Biochemist: One arginine on a target helix meets a tryptophan, a tyrosine, a leucine and a glutamate from our antibody Fv. The target is an HTH cro/C1-type domain-containing protein from Pseudomonadota.

Its sequence, possibly a single domain, is: MNFILLDDTDVSQAYATYLRELRQRAKLSRAALAERSCVPAATIKKFELTGQISFRQLLLLWQTLDSLDRLYQLTQSNNARITTPSSIDEVLKDEF

The starting antibody is: VH: QVQLVQSGAEVKKPGASVKVSCKGSGYTFADYWIHWVRQAPGQRLEWIGEINPYNGNAYYNQKFKGRVTLTVDISASTAYMELSSLRSEDTAVYYCARPLGKYPAAGDFDVWGQGTLVTVSS VL: DVVMTQSPLSLPVTPGEPASISCRSSQSLLDDDGKTYLNWYLQKPGQSPQLLIYGVSDRASGVPDRFSGSGSGTDFTLKISRVEAEDVGVYYCMQSYSLPLTFGQGTKVEIK

Computed backbone of the complex, before any changes:
Amino acid sequence: MNFILLDDTDVSQAYATYLRELRQRAKLSRAALAERSCVPAATIKKFELTGQISFRQLLLLWQTLDSLDRLYQLTQSNNARITTPSSIDEVLKDEF
Amino acid sequence: QVQLVQSGAEVKKPGASVKVSCKGSGYTFADYWIHWVRQAPGQRLEWIGEINPYNGNAYYNQKFKGRVTLTVDISASTAYMELSSLRSEDTAVYYCARPLGKYPAAGDFDVWGQGTLVTVSS
Amino acid sequence: DVVMTQSPLSLPVTPGEPASISCRSSQSLLDDDGKTYLNWYLQKPGQSPQLLIYGVSDRASGVPDRFSGSGSGTDFTLKISRVEAEDVGVYYCMQSYSLPLTFGQGTKVEIK
């Protein structure tokens, strides 16, 4: 994977693909996800097809399908645990 | 090795409450939603609600809204269902169940508790 | 609520004979993404329910290939190609398309 330059469309489509995969692994219809997230099913469909969604609605889908912790940690400059291995065991457990 | 183990049978009078526990083992408890389903004698299975152990958000069958409360204790790997204002019609076996997939999932419950008989009689 | 209706409600069978159970939903269980949210369970005498089929036709782990599911939209069928004695119990369809999750009445399969 060569990611020289990413734009907003590239990232938006990647997020849509990711959350659609989580929804499908969870065996949730768009209607069922809508009932749990309070994001309308039509909005979920538009997002999955186009990557277009409001930030607030993205967070509502995210907290239903995944954990907001990962998104929150992106804003925390003092927490480097996500990006830096803390031990040789963590490095050896990577699947490379 | 994945198990859901429920608390024992209960006998209650009308108007009382019951709290059934469901302890998960052999997996990461917070990663899987817990569903509650009941079966009255000779009746079909009936979905009560579900809870996300990670954040404690619960979703209820509207039939039970106001009478049922779902909670979790992550440190004990245990989910609870409390049903209040019991009626004779609430006599049933109550099951907890976990879906196949991690995080929110519905409909593919492959791990079930053994069931808890709740009898409501005067 | 989505109403799930099974037929027959009682199905006596001879071992080795095929069996077929119908399930109808009061609304389509097909989502725009092309997936259908219909599941089948078996409850053997004295046991908790066990998952047989999810997504109309996908067998759960450990379920023999004599069990197959089919259907679309609102009409679904579970087939057992050759019934064995261990297949006795009550079979339920269940929809997971929308809340609340709802089950059919059950079909009791028994050896005659």

What kind of evidence do we have?

Structural biologist: Structures and outcomes alike are computed predictions, with no binding measured. That arginine is target R36. Numbering runs sequentially along each chain, and each variant is compared with the baseline, the best design so far.

Biochemist: Take heavy Y54H, N55D and D108R with light D31N. Heavy Y54 hydrogen-bonds to target S67 and D69, heavy N55 grazes target Q63, heavy D108 rests against target K27, and light D31 pairs with target R23.

Structural biologist: Predicted affinity decreases sharply, and no reliable pose emerges. The four swaps come together, so none can be singled out.

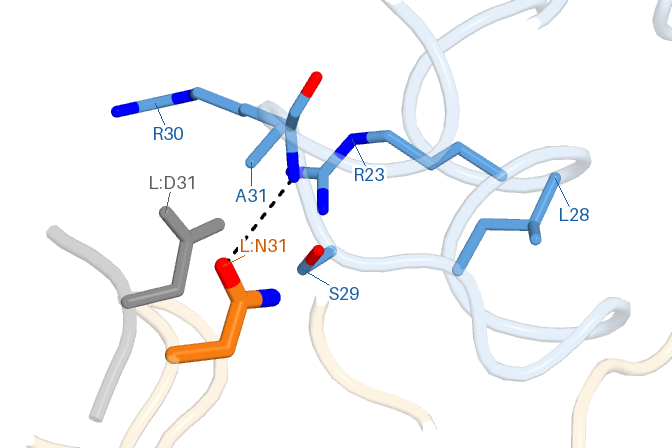
Light D31N near target R23, S29 and R30, with the old side chain gray, the new one orange and target residues blue. Here and below, any dashes link polar atoms that lie close in one sampled model; some don't hold up in repeat predictions, and the text doesn't count them.

Biochemist: What about light D33R? The aspartate forms a salt bridge with target R23.

Structural biologist: It is predicted to bind far worse, and its placement is uncertain. Reversing the charge probably turns attraction into repulsion.

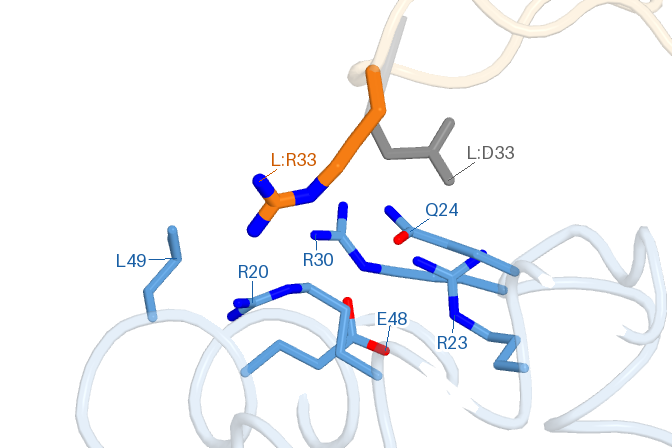
Light D33R with target R20, R23 and R30.

Biochemist: Heavy Y59 lies against target R36 and hydrogen-bonds to its backbone. What does Y59W do?

Structural biologist: Predicted affinity is about the same, so the baseline stays. Tryptophan makes both contacts too, suggesting that either aromatic ring serves.

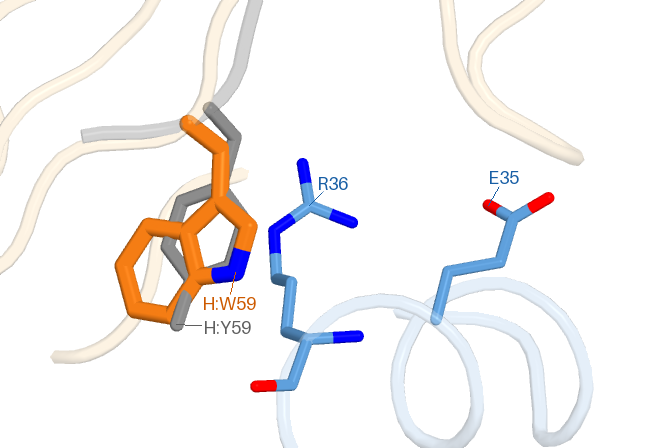
Heavy Y59W beside target E35 and R36.

Biochemist: And heavy E50R, at the glutamate that pairs with target R36?

Structural biologist: Predicted affinity decreases greatly. There is no dependable pose, but putting one arginine opposite another likely replaces the salt bridge with repulsion.

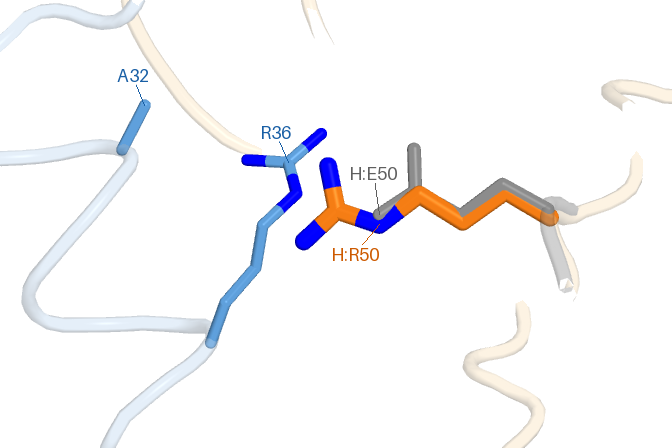
Heavy E50R laid onto the earlier design's pose, near target A32 and R36.

Biochemist: Light L99, in CDR-L3, touches target E35 and R36, and its backbone hydrogen-bonds to that glutamate. How does L99H fare?

Structural biologist: It is predicted to bind worse. Without a trustworthy pose, I can only suggest that a polar ring fits less well than leucine.

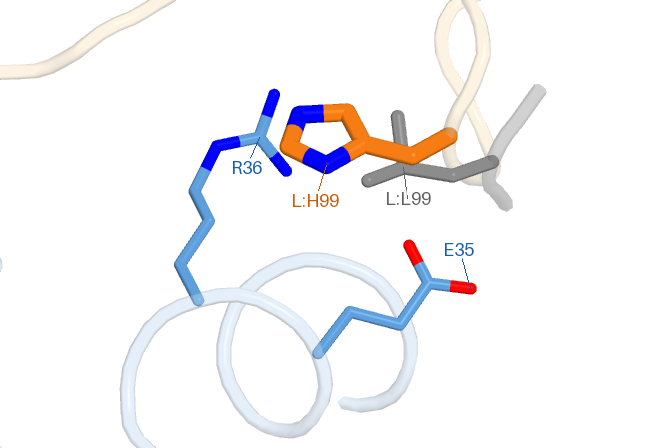
Light L99H beside target E35 and R36.

Biochemist: Now heavy Y54A, P104G and A106S with light Y37F. Heavy Y54 bonds to target S67 and D69, and heavy P104 touches target L28 and L65. Heavy A106 and light Y37 bond to the target backbone at A26 and L28, respectively.

Structural biologist: This variant is predicted to bind better and becomes the baseline. Heavy S106 keeps the backbone bond and adds a hydrogen bond to the backbone of target K27, while neighbouring heavy A105 gains one to target A26. Heavy A54 has no steady contact, heavy G104 hardly reaches the target, and light F37 keeps its packing but loses its hydrogen bond. CDR-H3 may settle more snugly, though no swap can take the credit alone.

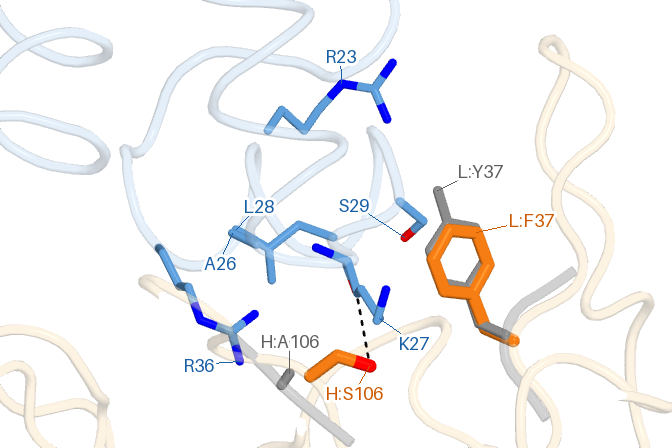
Light Y37F and heavy A106S with target A26, K27, L28 and S29.

Biochemist: With heavy A54 making no steady contact, what happens with A54Y?

Structural biologist: Predicted affinity increases, making this the baseline. The restored tyrosine lies against target D66, S67 and R70, and heavy N52 and N55 gain hydrogen bonds to the backbone of target T64. The ring seems to seat the whole CDR-H2 loop.

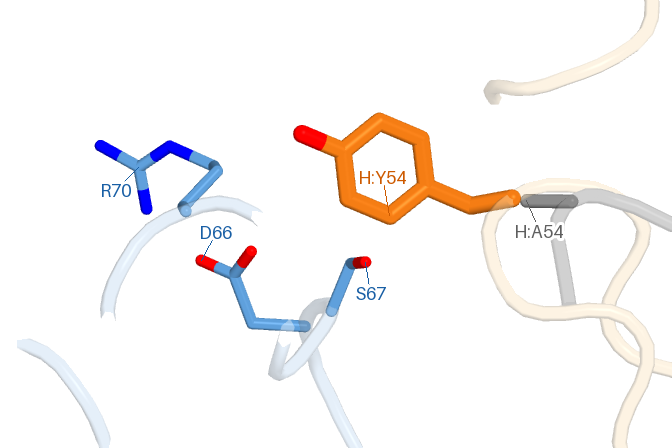
Heavy A54Y with target D66, S67 and R70.

Biochemist: Suppose heavy Y54I puts isoleucine against those three residues.

Structural biologist: That is predicted to bind worse. Isoleucine only brushes target S67, and heavy N55 loses its bond to target T64. Hydrophobicity without the ring's reach appears insufficient.

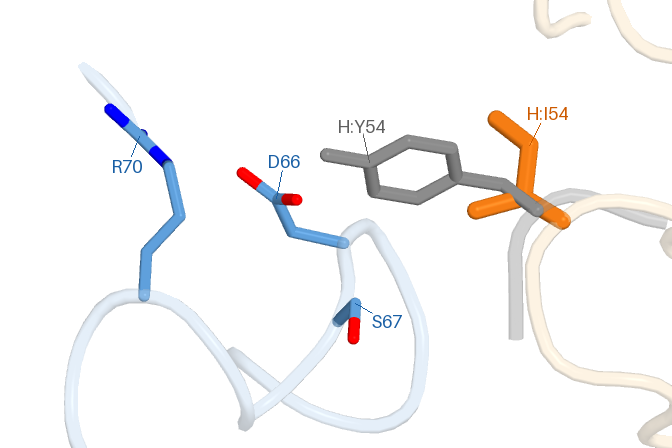
Heavy Y54I near target D66, S67 and R70.

Biochemist: And a polar swap at the same spot, heavy Y54N?

Structural biologist: Predicted affinity decreases. Asparagine scarcely meets target S67, and both loop bonds to target T64 disappear, which again points to size and shape.

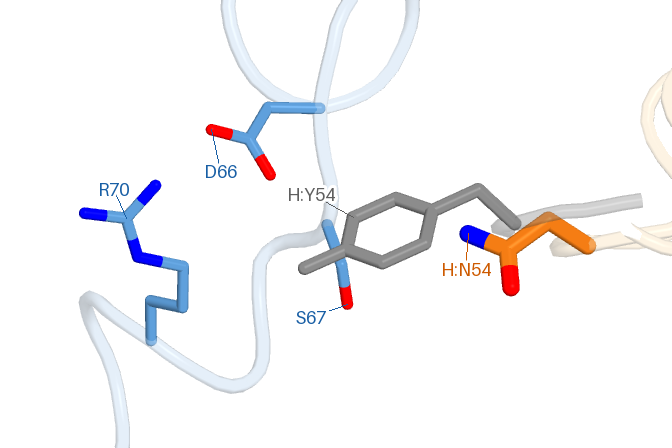
Heavy Y54N near target D66, S67 and R70.

Biochemist: What of light L99F, where leucine sits against target E35 and R36?

Structural biologist: It is predicted to bind worse. Phenylalanine keeps the same contacts, so they don't explain the result. Heavy N52 loses its bond to target T64, perhaps because the bulkier ring shifts the fit.

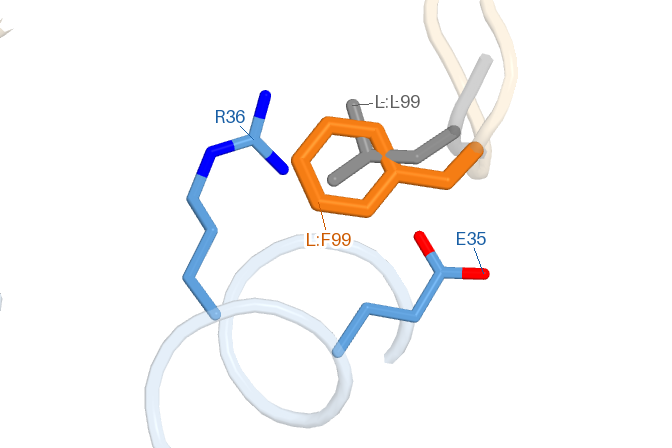
Light L99F with target E35 and R36.

Biochemist: And light L99R, beside that same charged pair?

Structural biologist: Predicted affinity decreases steeply. The backbone bond survives, but the new positive charge lies close to target R36 and probably repels it.

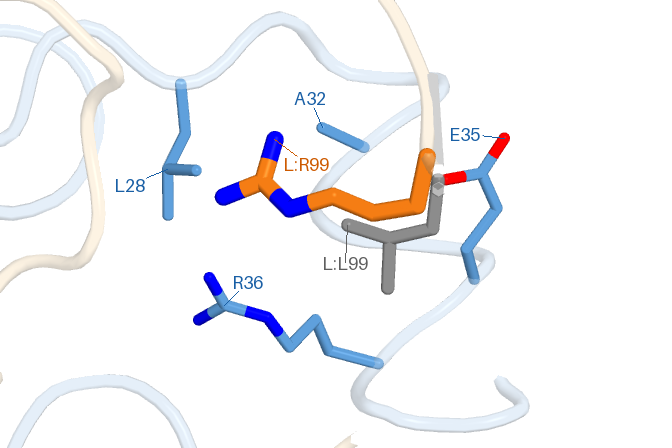
Light L99R with target A32, E35 and R36.

Biochemist: In this baseline, heavy D108 forms a salt bridge with target K27. What does D108R do alone?

Structural biologist: The variant is predicted to bind far worse. Arginine sits next to that lysine, and heavy S106 loses its contacts with it as well. Like charges plausibly unsettle this part of CDR-H3.

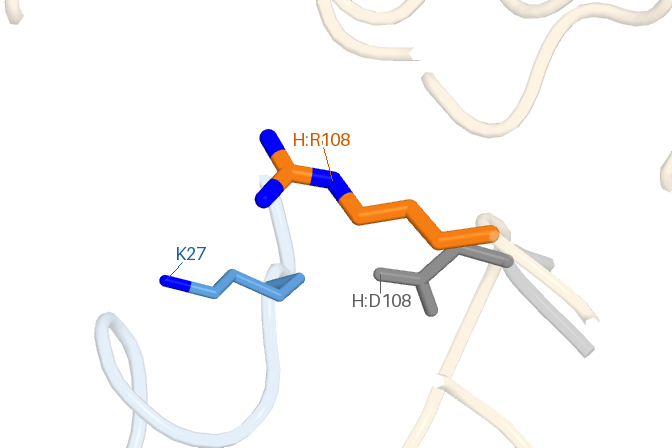
Heavy D108R beside target K27.

Biochemist: Light S98 only skims target E35. How about S98R?

Structural biologist: Predicted affinity is essentially unchanged, and the swap is not kept. A salt bridge to target E35 forms, but the cost of desolvating and ordering arginine may cancel its benefit.

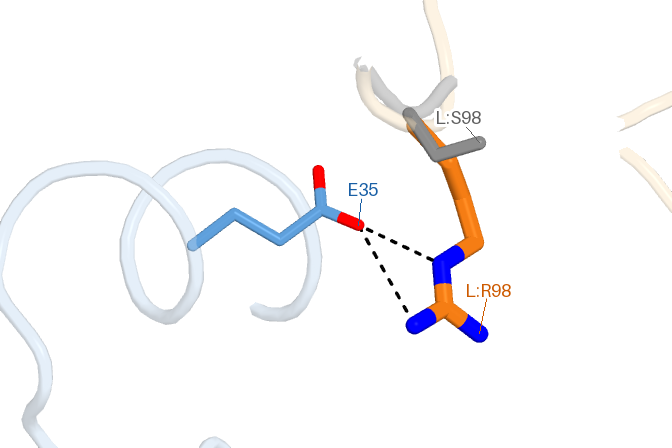
Light S98R beside target E35.

Biochemist: Heavy Y59 rests against target R36. What if it becomes an acid, Y59D?

Structural biologist: There is a large decrease in predicted affinity. Aspartate still touches the arginine but forms no salt bridge. Since tryptophan is tolerated, a broad surface probably matters more here than opposite charge.

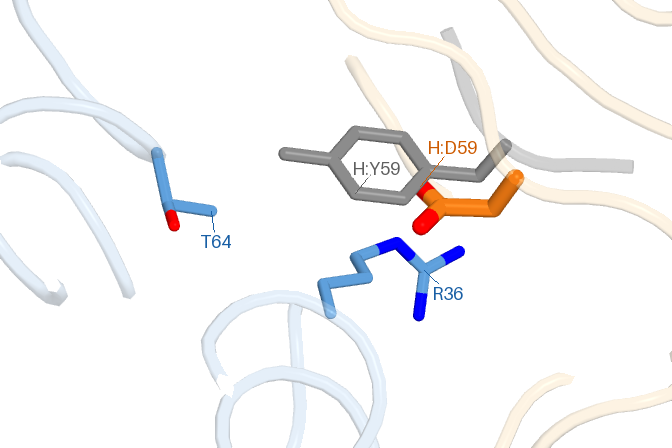
Heavy Y59D with target R36 and T64.

Biochemist: Consider heavy W33S, Y54H, Y59K and D108I together. Heavy W33 and Y59 contact target R36, heavy Y54 covers the patch around target S67, and heavy D108 pairs with target K27.

Structural biologist: The combination is predicted to bind worse. Heavy S33 makes no steady contact, and heavy I108 touches the lysine without a salt bridge. Heavy H54 bonds to target S67, and heavy K59 to the backbone of target E35. Those bonds apparently don't repay the losses, though the effects can't be separated.

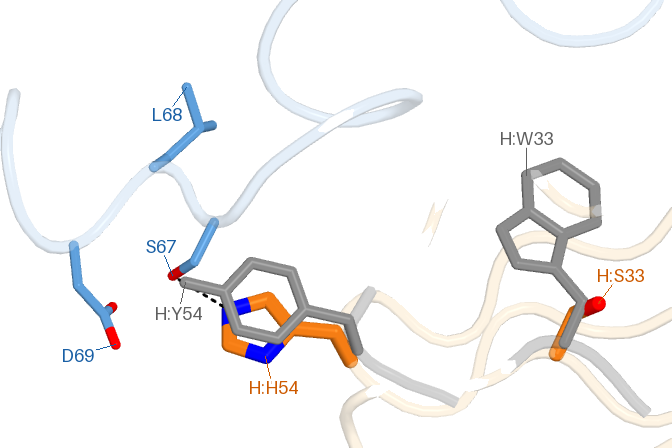
Heavy Y54H and W33S, with the old binder laid onto the new pose and target S67, L68 and D69 drawn.

Biochemist: What about light L99E, replacing the leucine against target E35 and R36?

Structural biologist: Predicted affinity decreases. Glutamate gains a salt bridge with target R36 but sits near the like charge of target E35. Either charge meets an unfriendly neighbour here, which may be why neutral leucine suits the position.

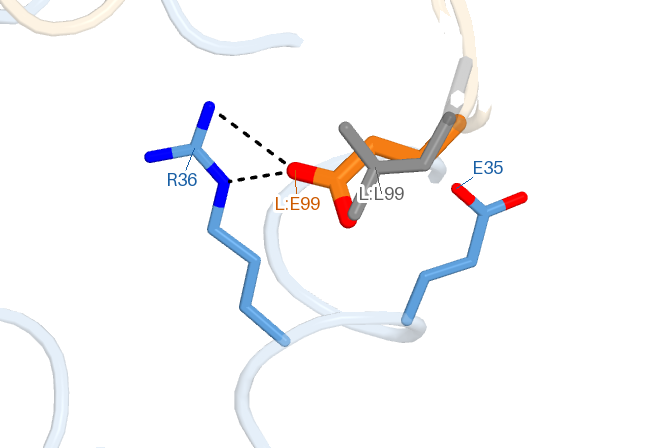
Light L99E with target E35 and R36.

Biochemist: Light D33 now pairs with target R20, R23 and R30, close to target E48. What does D33E do?

Structural biologist: It is predicted to bind better and becomes the baseline. Glutamate keeps those salt bridges, adds a hydrogen bond to target Q24 and lies against target R30. Its extra reach likely helps, although target E48 remains close and some other light chain contacts are lost.

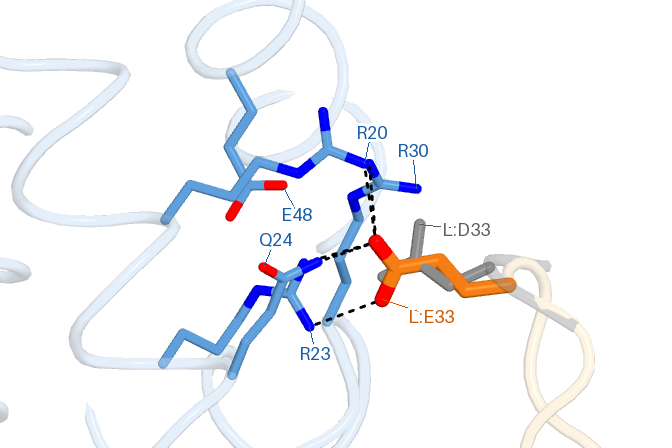
Light D33E among target R20, R23, Q24, R30 and E48.

Biochemist: Heavy N57 hydrogen-bonds to the backbone of target Q63. And N57S?

Structural biologist: Predicted affinity holds about level, so the baseline stands. Serine only grazes that glutamine, suggesting that the bond contributes little.

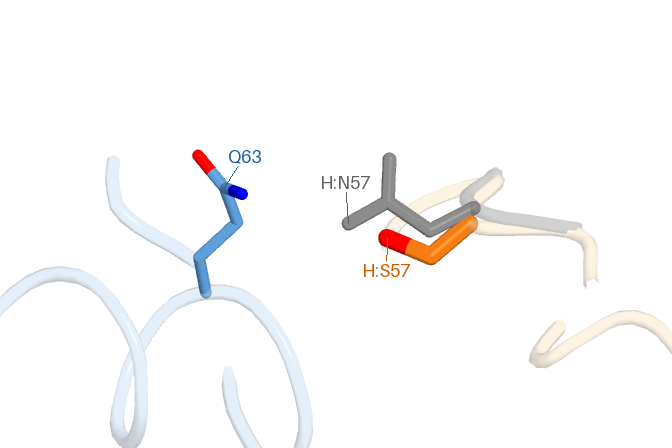
Heavy N57S beside target Q63.

Biochemist: Which design comes out best overall?

Structural biologist: The one carrying heavy P104G and A106S with light D33E and Y37F, and tyrosine back at heavy position 54. It is predicted to bind far better than the start, with a confidently modelled interface.

Its sequence is: VH: QVQLVQSGAEVKKPGASVKVSCKGSGYTFADYWIHWVRQAPGQRLEWIGEINPYNGNAYYNQKFKGRVTLTVDISASTAYMELSSLRSEDTAVYYCARPLGKYGASGDFDVWGQGTLVTVSS VL: DVVMTQSPLSLPVTPGEPASISCRSSQSLLDDEGKTFLNWYLQKPGQSPQLLIYGVSDRASGVPDRFSGSGSGTDFTLKISRVEAEDVGVYYCMQSYSLPLTFGQGTKVEIK

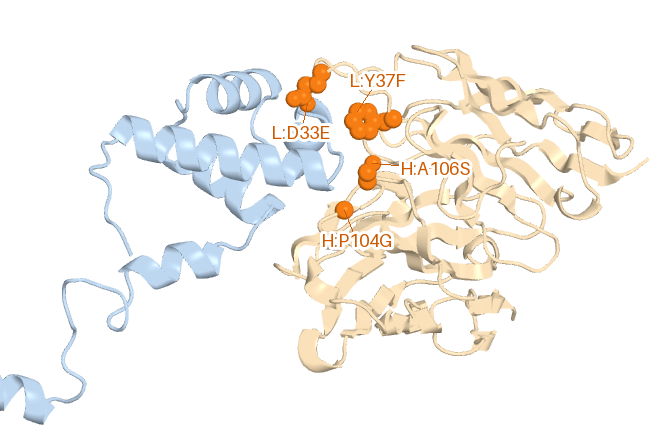
The whole final complex, with the target pale blue, the binder pale orange and side chains that differ from the start as orange spheres.

Biochemist: So what does this target want from a binder?

Structural biologist: The predictions favor acids facing its basic residues: heavy E50 at target R36, heavy D108 at target K27, and light E33 reaching target R20, R23 and R30. They favor aromatic rings on the heavy chain, tyrosine at 54 and tyrosine or tryptophan at 59, and leucine at light 99. Small CDR-H3 residues bonding to the target backbone at A26 and K27 also look useful, though that evidence comes from combined swaps.

They disfavor arginine in place of those acids, smaller side chains in place of those rings, and rings or charges at light 99. A new salt bridge is not enough by itself, as its predicted value seems to depend on its neighbours and on the packing it replaces.